The target is a short chain dehydrogenase from Alphaproteobacteria.

Target sequence: MKTILITGAAKRIGESIVRSLAVDGHNILIHYNNSENEAKKLQNYLKNKKIASSIYKSNLENEKDIETLLEKINSDYGNKLDTIINCASTFGLDSAKNVNSKSFDKHMSTNLLAPIILSKYLANNCVRTRDNNIINIIDQRVLRLNPSYFSYSISKYGLWGATKMMAQEYSPYVRVNGIAPGPIIANTDQSEADFDKEASNTPLGHKPDIYDISNAIKFILSTKSVTGQIIAIDSGQHLSWETPDFVPAKKIDK

Starting binder sequence: MKKKASVKQFMGHVLPNGDKWLLNLNAVFKEDDDEFMYEANLIFDKKEDAEKALKESEEYVEKNKKNLSLKKFRKYLRKLRKKYGL

Computed backbone of the complex, before any changes:
């Protein structure tokens, strides 16, 4: 049994991870910022299945809020926390031409500094004889950059670098890994999904499956030889061909 | 109450791609309480066509952004592809 903090856990990828890990009998600490109703619904779902859980509100942009969150977790769980899944994220569009400090700092605080601070807490407070884990939800965009996601991509690229450096520093007591999802489209209309050729234009020919993110997490949790890695769950999207070095041959008339 | 859908941000680029031109379109959607990113890529033979399509897309999104779902935007993209023979 593990005790797992999941940030951004009330919705979307975070909620899917909670539901998937809960069936394995883990103790789930559900973090949220603004999605209180969804967090309470998820906690009630777990309670009805007799699965231990707690919910925690915190604005991860704010370092004082993170300190308060960690004080509450320490009071409730002491050194029992062994796993953090950093899934909370903010995102938006900007470019090198229009970046401003407000948007840049927001991305750095939420997507980079907060995971680092939470990871430091685990490393300083864990039981060193346990298999302790930090898993950072990154983004396949760190593997195939797009100029319209400037601040966002820098924050996630920095988190990938931090993943490797924390894996080095926190060994042998904490393993640190990343998962880089491709786009998971929230719209559940099955007819709309059938029309989404762009999601199907991956090298594997299908959109990434949200449940494969949880499967990758379970692989990491069960595989003690894995640290300092990143696993792309994007159906190969990061490998898509867009380089001028590969120019199709001219069609030859017969 | 009806499902709320809007585009919070939209940005595109026309980028060289060998002898061709990549129109890269990016949006942040808000549907009910969910926010998510979407990326579309269209390949043009001529830069002028890609630039024209970019301007058309910017105008379409600006006009409709308060009531624009991913589903509606993908329908627009299909029309755009047909218009340019993509």
């Amino acid at each position: 049994m593990k005790t797992i903090l999941i940030t951004g856990a009330a919705k979307r990828i975070g909620e899917s991870i909670v539901r998937s890990l809960a069936v394995d009998g883990h103790n789930i600490l559900i973090h949220y910022n603004n999605s209180e109703n969804e967090a309470k619904k998820l906690q009630n779902y777990l309670k009805n299945k007799k699965i231990a859980s707690s919910i925690y509100k915190s604005n991860l942009e704010n370092e004082k809020d993170i300190e308060t969150l960690l004080e509450k977790i320490n009071s409730d769980y002491g050194n029992k926390l062994d796993t953090i899944i950093n899934c909370a994220s903010t995102f938006g569009l900007d470019s090198a031409k229009n970046v401003n400090s407000k948007s840049f700092d927001k991305h750095m605080s939420t997507n980079l500094l907060a995971p680092i601070i939470l990871s430091k807490y685990l490393a300083n407070n864990c039981v060193r004889t346990r298999d302790n884990n930090i898993i950072n939800i990154i983004d396949q965009r760190v593997l195939r950059l797009n100029p319209s996601y400037f601040s966002y991509s820098i924050s996630k690229y920095g988190l990938w670098g931090a993943t490797k450096m924390m894996a080095q520093e926190y060994s042998p007591y904490v393993r640190v890994n990343g998962i880089a999802p491709g786009p998971i489209i929230a719209n559940t209309d099955q007819s709309e999904a059938d029309f989404d050729k762009e999601a199907s234009n991956t090298p594997l020919g299908h959109k990434p499956d949200i449940y494969d993110i949880s499967n990758a997490i379970k692989f990491i949790l069960s595989t003690k030889s894995v640290t300092g890695q990143i696993i792309a769950i994007d159906s190969g999207q990061h490998l898509s061909w867009e380089t001028p070095d590969f120019v199709p041959a001219k069609k030859i008339d017969k | 109450m009806k499902k709320k859908a809007s585009v919070k941000q939209f940005m595109g680029h026309v980028l060289p791609n060998g002898d061709k031109w990549l129109l890269n379109l990016n949006a942040v959607f808000k549907e009910d309480d969910d926010e998510f990113m979407y990326e579309a890529n269209l390949i043009f033979d001529k830069k002028e066509d890609a630039e024209k399509a970019l301007k058309e897309s910017e105008e379409y999104v600006e006009k409709n952004k308060k009531n624009l779902s991913l589903k509606k935007f993908r329908k627009y993209l299909r029309k755009l592809r047909k218009k340019y023979g993509l």

The site was made largely of target loops. Three strands of the 86-residue minibinder lay across a hydrophobic patch at Phe91 and Leu93 and the more polar stretch from Arg141 to Tyr149, while its second helix reached toward Glu192 and Glu198. Residues numbered above 86 are always the target's. Every structure and binding effect here was computed, not measured. Each trial was built on, and compared with, the template: the best design up to that point.

## Trial 1: E35M/E39A

On the binder's third strand, Glu35 rested against Phe91, and Glu39 made a salt bridge to Arg144 and a hydrogen bond to Asn146. Set against the template, the variant was predicted to be a weaker binder. Met35 kept the Phe91 contact, but Ala39 only grazed the target and the binder shifted. Losing the carboxylate's polar bonds was the likelier cost.

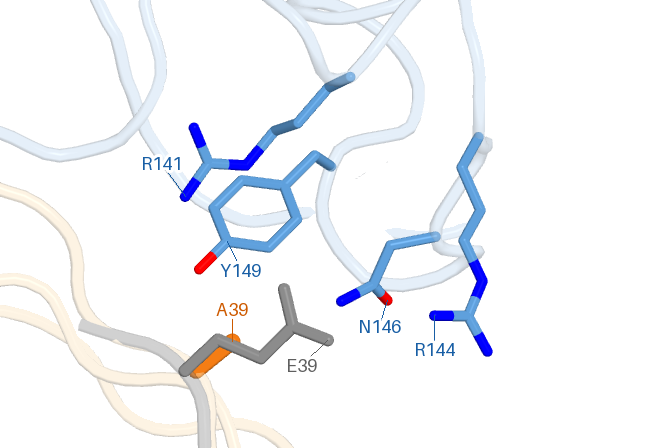
E39A near target Arg141, Arg144, Asn146 and Tyr149, with the old side chain gray, the new one orange and target residues blue. Throughout, dashed lines are the polar contacts of just the one model drawn; the text counts only contacts that most of the models share.

## Trial 2: L22K/L70H

Binder Leu22, on the second strand, brushed Glu242, and Leu70, on the second helix, leaned on Ile185. Predicted engagement with the target remained about steady, and the template stood. Lys22 skimmed Thr243, His70 found no lasting partner, and the binder settled differently. Neither leucine seemed essential, though gains elsewhere may have offset losses.

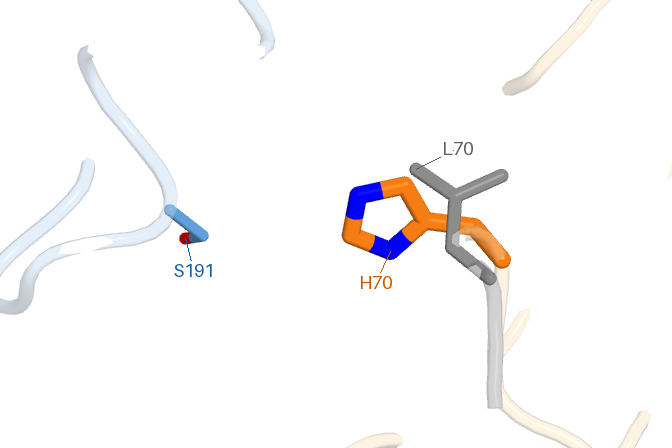
L70H near target Ser191, with the old binder overlaid on the new pose.

## Trial 3: Q9M/E35G

Binder Gln9, on the first strand, lay against Gly92 and Leu93 and hydrogen-bonded to the Leu93 backbone, while Glu35 touched Phe91. With these swaps, modelled binding got worse. Met9 kept the packing without the hydrogen bond, and Gly35 hardly reached Phe91. Either loss could have mattered, as could glycine's tendency to destabilize strands.

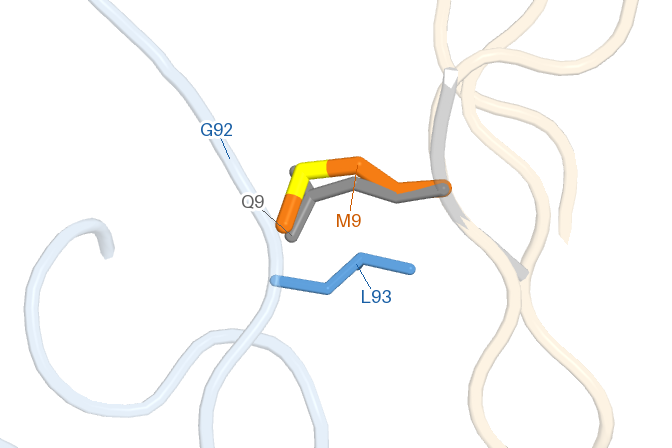
Q9M beside target Gly92 and Leu93.

## Trial 4: G18S/R81A

Binder Gly18, in a loop, grazed Pro244, and Arg81, on the second helix, paired with Glu198. Introducing both swaps gave essentially steady predicted binding, so the template was unchanged. Neither new residue held a contact, although binder Leu42 picked up Phe246. The salt bridge apparently added little, as is common for solvent-exposed ion pairs.

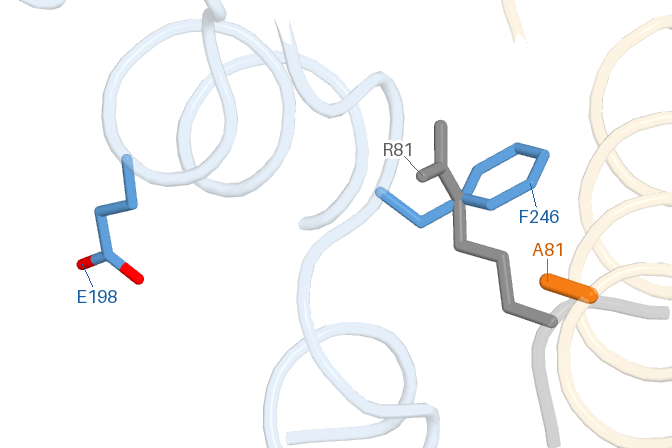
R81A with target Glu198 and Phe246.

## Trial 5: N17K/V28I

Binder Asn17, on the first strand, lightly touched Glu242 through Pro244, and Val28, on the second, sat on Phe91 and Leu93. The swaps made a tighter binder in the prediction, and the variant became the template. In a shifted pose, Lys17 lay against Trp241 and Ile28 covered Gly92 as well as valine's partners. Isoleucine's extra carbon plausibly filled the patch better, and lysine's long chain suits an aromatic face, but their shares could not be separated.

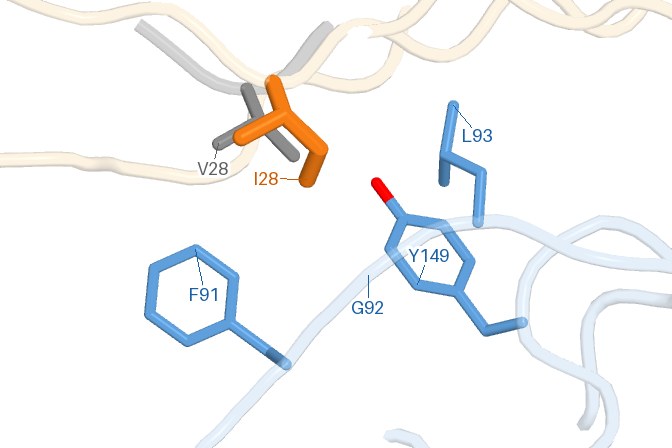
V28I among target Phe91, Gly92, Leu93 and Tyr149.

## Trial 6: I28A/R78F

Binder Ile28 covered Phe91, Gly92 and Leu93, and Arg78, on the second helix, formed a salt bridge with Asp194. Computed binding was far weaker. Ala28 scarcely reached Phe91, Phe78 had no stable contact, and the binder moved. Together with trial 5, this suggested that position 28 needed hydrophobic bulk, though the lost salt bridge may also have counted.

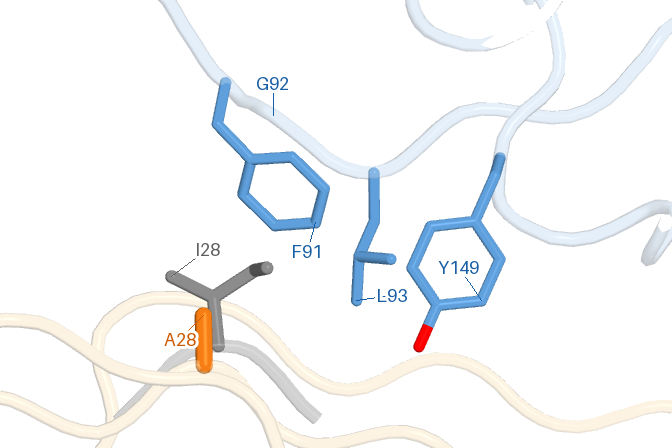
I28A with target Phe91, Gly92, Leu93 and Tyr149.

## Trial 7: F10Y/E39Y

Binder Phe10, on the first strand, was only just in contact with Leu93, and Glu39 paired with Arg144. Against the template, this variant was a much weaker predicted binder. Tyr10 remained marginal, and Tyr39 traded the salt bridge for a hydrogen bond to Gln237. A neutral ring was probably a poor substitute for an acid beside the target's arginines.

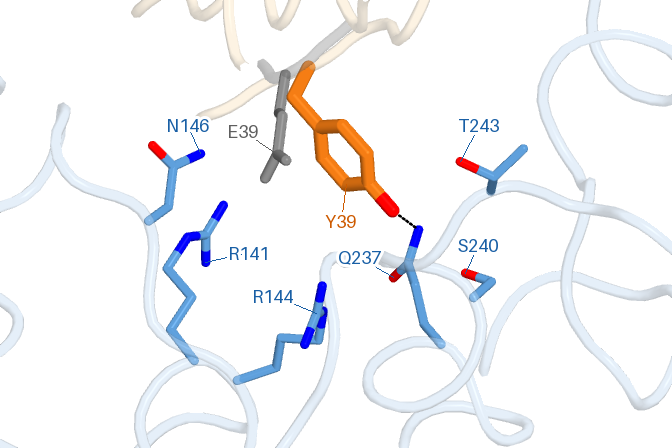
E39Y near target Arg141, Arg144, Asn146 and Gln237.

## Trial 8: F10H/M11L

Next to the binder's Phe10, which skimmed Leu93, Met11 nestled against Leu93, Asp94 and Ser148. Modelled engagement faded sharply. His10 and Leu11 kept the same partners, so local contacts did not explain the drop, although distant ones, including binder Lys17 on Trp241, disappeared. Phe10 may have supported the binder's own fold, or branched leucine may have fitted less well than flexible methionine.

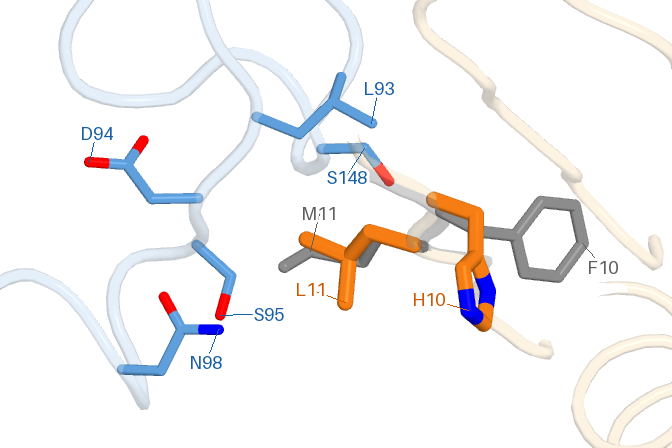
M11L and F10H near target Leu93, Asp94, Ser95 and Ser148.

## Trial 9: Y38W/E39L

On the binder's third strand, Tyr38 touched and hydrogen-bonded to Asp245, and Glu39 bridged to Arg144. Here predicted binding got much worse. The binder shifted, leaving Trp38 and Leu39 with only glancing contacts. Tryptophan lacks tyrosine's hydroxyl and leucine cannot pair with arginine, so the loss of either polar link could have been responsible.

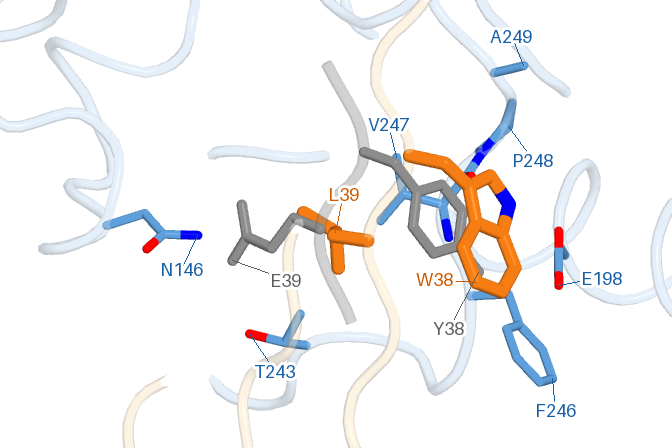
E39L and Y38W near target Asn146, Glu198, Thr243 and Phe246.

## Trial 10: Q9D/E39R

Binder Gln9 lay on Gly92 and Leu93, bonding to the latter's backbone, and Glu39 was paired with Arg144. Introducing these swaps led to far looser predicted binding. No reliable placement emerged, so new contacts could not be read. Arg39 would bring positive charge toward Arg141 and Arg144, and the shorter Asp9 might miss the backbone bond.

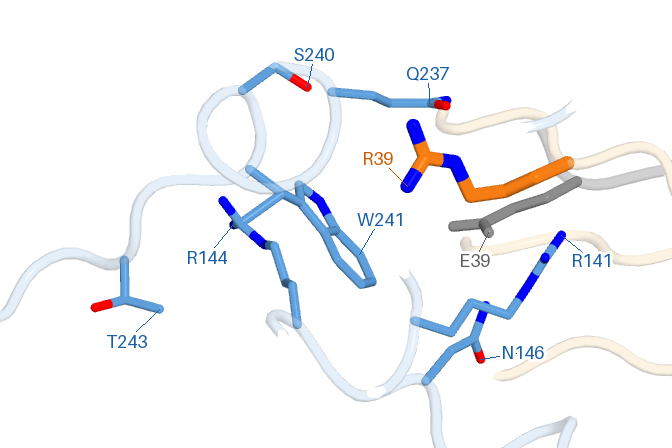
E39R with target Arg141, Arg144 and Asn146.

## Trial 11: H13Y/N26H

Binder His13, on the first strand, touched Pro147 and hydrogen-bonded to Ser148. Asn26, on the second, fitted among Leu93, Ser148 and Tyr149, bonding to Asn146 and Ser148. The pair made a much looser binder in the model, with no trustworthy bound arrangement. Two larger side chains may have crowded the same target loop.

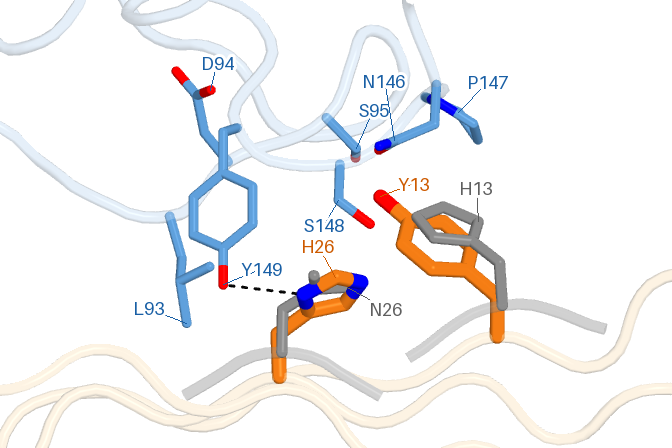
N26H and H13Y around target Leu93 and the Asn146 to Tyr149 loop.

## Trial 12: N24T/R81W

Binder Asn24, on the second strand, hydrogen-bonded to Asn146, and Arg81 now rested on Phe246. Computed binding was tighter, and this variant became the template. Thr24 kept the hydrogen bond and Trp81 kept Phe246, which binder Leu77 also reached. Binder Asn26 regained a bond to Tyr149, and Glu39 added Arg141. Threonine favors strands and tryptophan offers a broad face for aromatic packing, so either could have helped.

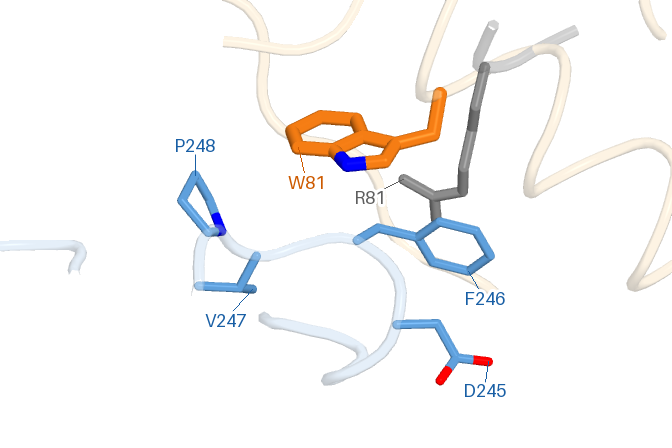
R81W beside target Asp245, Phe246, Val247 and Pro248.

## Trial 13: N26H/L77T

Binder Asn26 hydrogen-bonded to Asn146, Ser148 and Tyr149, and Leu77, on the second helix, pressed on Phe246. Relative to the template, the variant was predicted to bind far more weakly. His26 kept its packing but lost the Tyr149 bond, Thr77 let go of Phe246, and the pose changed. Histidine was again a suspect, but a smaller, polar residue at 77 could also have weakened the helix's grip.

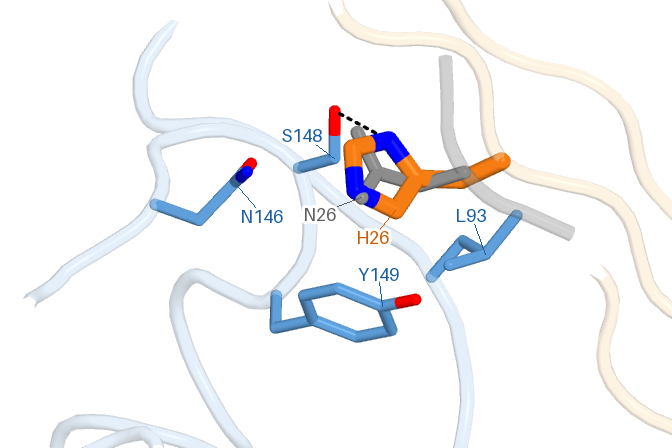
N26H among target Leu93, Asn146, Ser148 and Tyr149.

## Trial 14: E56D/R74Y

Binder Glu56, on the first helix, had no lasting target contact. Arg74, on the second, bridged to Glu192 and Asp245 and touched Phe195. Predicted engagement intensified, and the variant became the template. Asp56 stayed clear of the target, whereas Tyr74 fitted against Phe195, Ala199 and Phe246 and hydrogen-bonded to Asp245. Tyrosine was the probable source of the gain, its ring suiting the hydrophobic neighbors and its hydroxyl the acid, though it was not tested alone.

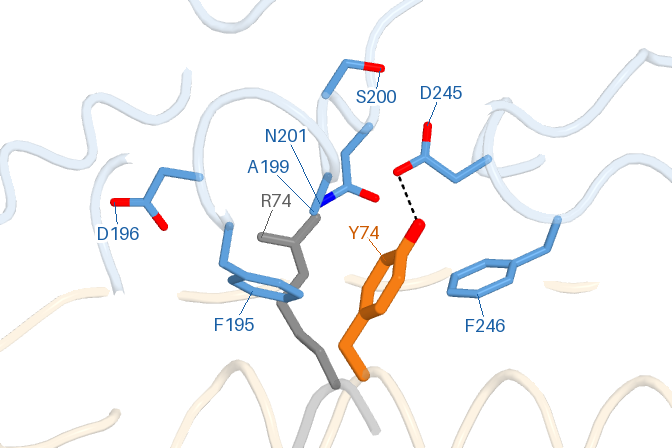
R74Y among target Phe195, Ala199, Asp245 and Phe246.

## Trial 15: K17E/E35R

Binder Lys17 lay along Trp241, and Glu35 against Phe91. With both charges reversed, modelled binding got much worse. Glu17 lost hold of the target, and Arg35 engaged its tail, Ile252 through Lys254. The binder shifted, and its Ile28 came off Phe91. New bonds to a probably flexible terminus seemed poor compensation for the aromatic contacts.

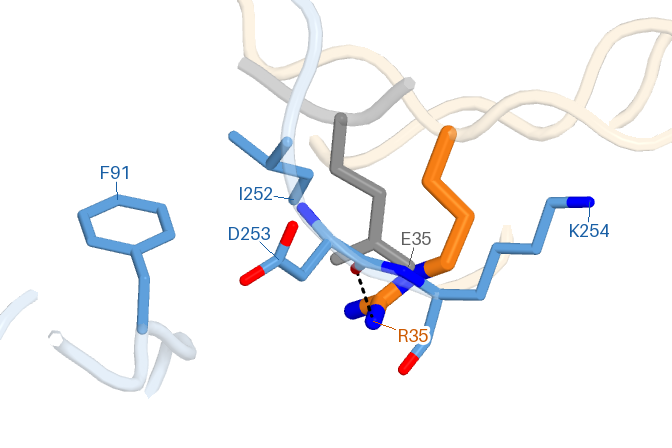
E35R with target Phe91, Ile252, Asp253 and Lys254.

## Trial 16: L15K/L42F

Binder Leu15, on the first strand, sat on Pro147, and Leu42, on the third, on Phe246. Introducing the swaps gave far looser computed binding. Lys15 made no persistent contact, Phe42 merely brushed Thr243, and the binder moved. Both nonpolar contacts were gone, perhaps because lysine preferred solvent and phenylalanine did not fit leucine's space.

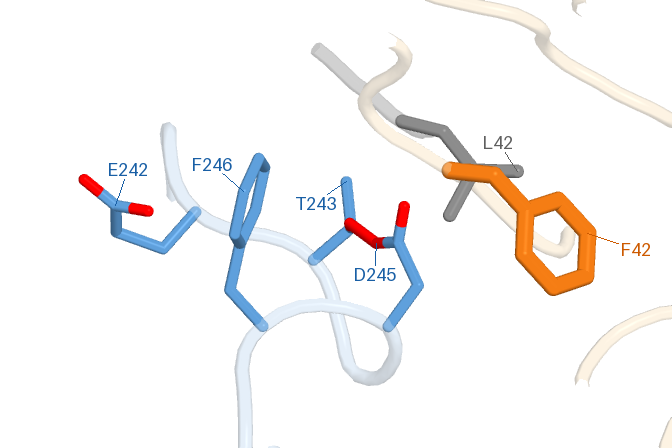
L42F near target Glu242, Thr243, Asp245 and Phe246.

## Trial 17: N26L/E35I

Binder Asn26 was bonded to Asn146, Ser148 and Tyr149, and Glu35 rested on Phe91. These swaps made the binder much looser in the prediction, and no dependable pose was found. Leucine is close to asparagine in size but has no side-chain hydrogen bonds to offer, a plausible cause, though Ile35 may have shared the blame.

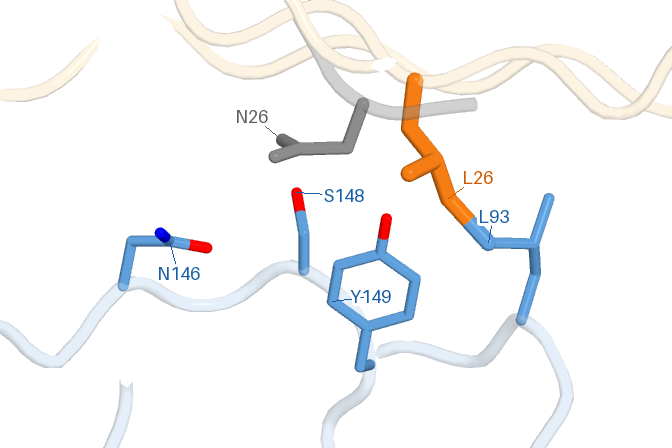
N26L with target Leu93, Asn146, Ser148 and Tyr149.

## What the target wants from a binder

The best design came from trial 14 and carried N17K/N24T/V28I/E56D/R74Y/R81W. It was predicted to bind far better than the starting design, with a confidently modelled interface.

Final binder sequence: MKKKASVKQFMGHVLPKGDKWLLTLNAIFKEDDDEFMYEANLIFDKKEDAEKALKDSEEYVEKNKKNLSLKKFYKYLRKLWKKYGL

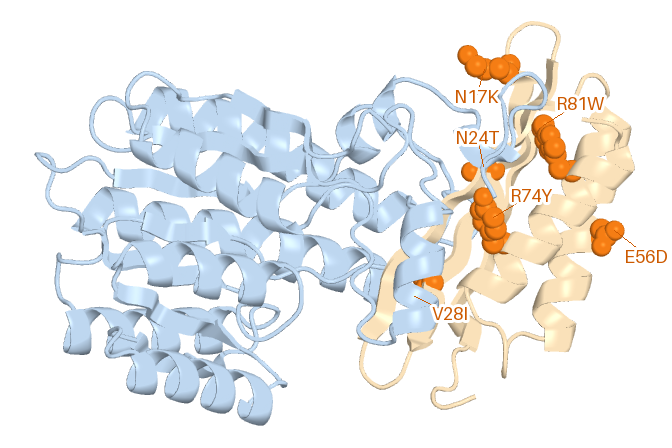
The final complex, with the target pale blue, the binder pale orange and side chains that differ from the start as orange spheres.

Since all swaps came in pairs, preferences at single positions are inferences. The predictions favored hydrophobic cover at both ends of the site. At Phe91 and Leu93, that meant a branched, nonpolar residue such as isoleucine at binder position 28, flanked by Met11, Met37 and the backbone-bonding Gln9. At Phe195 and Phe246, it meant aromatic residues at binder positions 74 and 81, supported by Leu42 and Leu77. Binder Leu15 on Pro147 and Lys17 on Trp241 added further packing.

Between these patches, the predictions favored precise polar partners on the binder: His13 for Ser148, a small hydrogen-bonding residue at 24 for Asn146, Asn26 for the Asn146 to Tyr149 loop, and an acid at 39 for Arg141 and Arg144.

Every variant that replaced binder Phe10, Asn26, Glu35 or Glu39 fared worse, although the contacts left Phe10's role unexplained. The predictions also argued against shrinking position 28, putting positive charge at 39, or giving up the established packing for bonds to the target's tail. The binder's salt bridges from helix positions 74 and 81 looked replaceable, with aromatic packing favored there instead.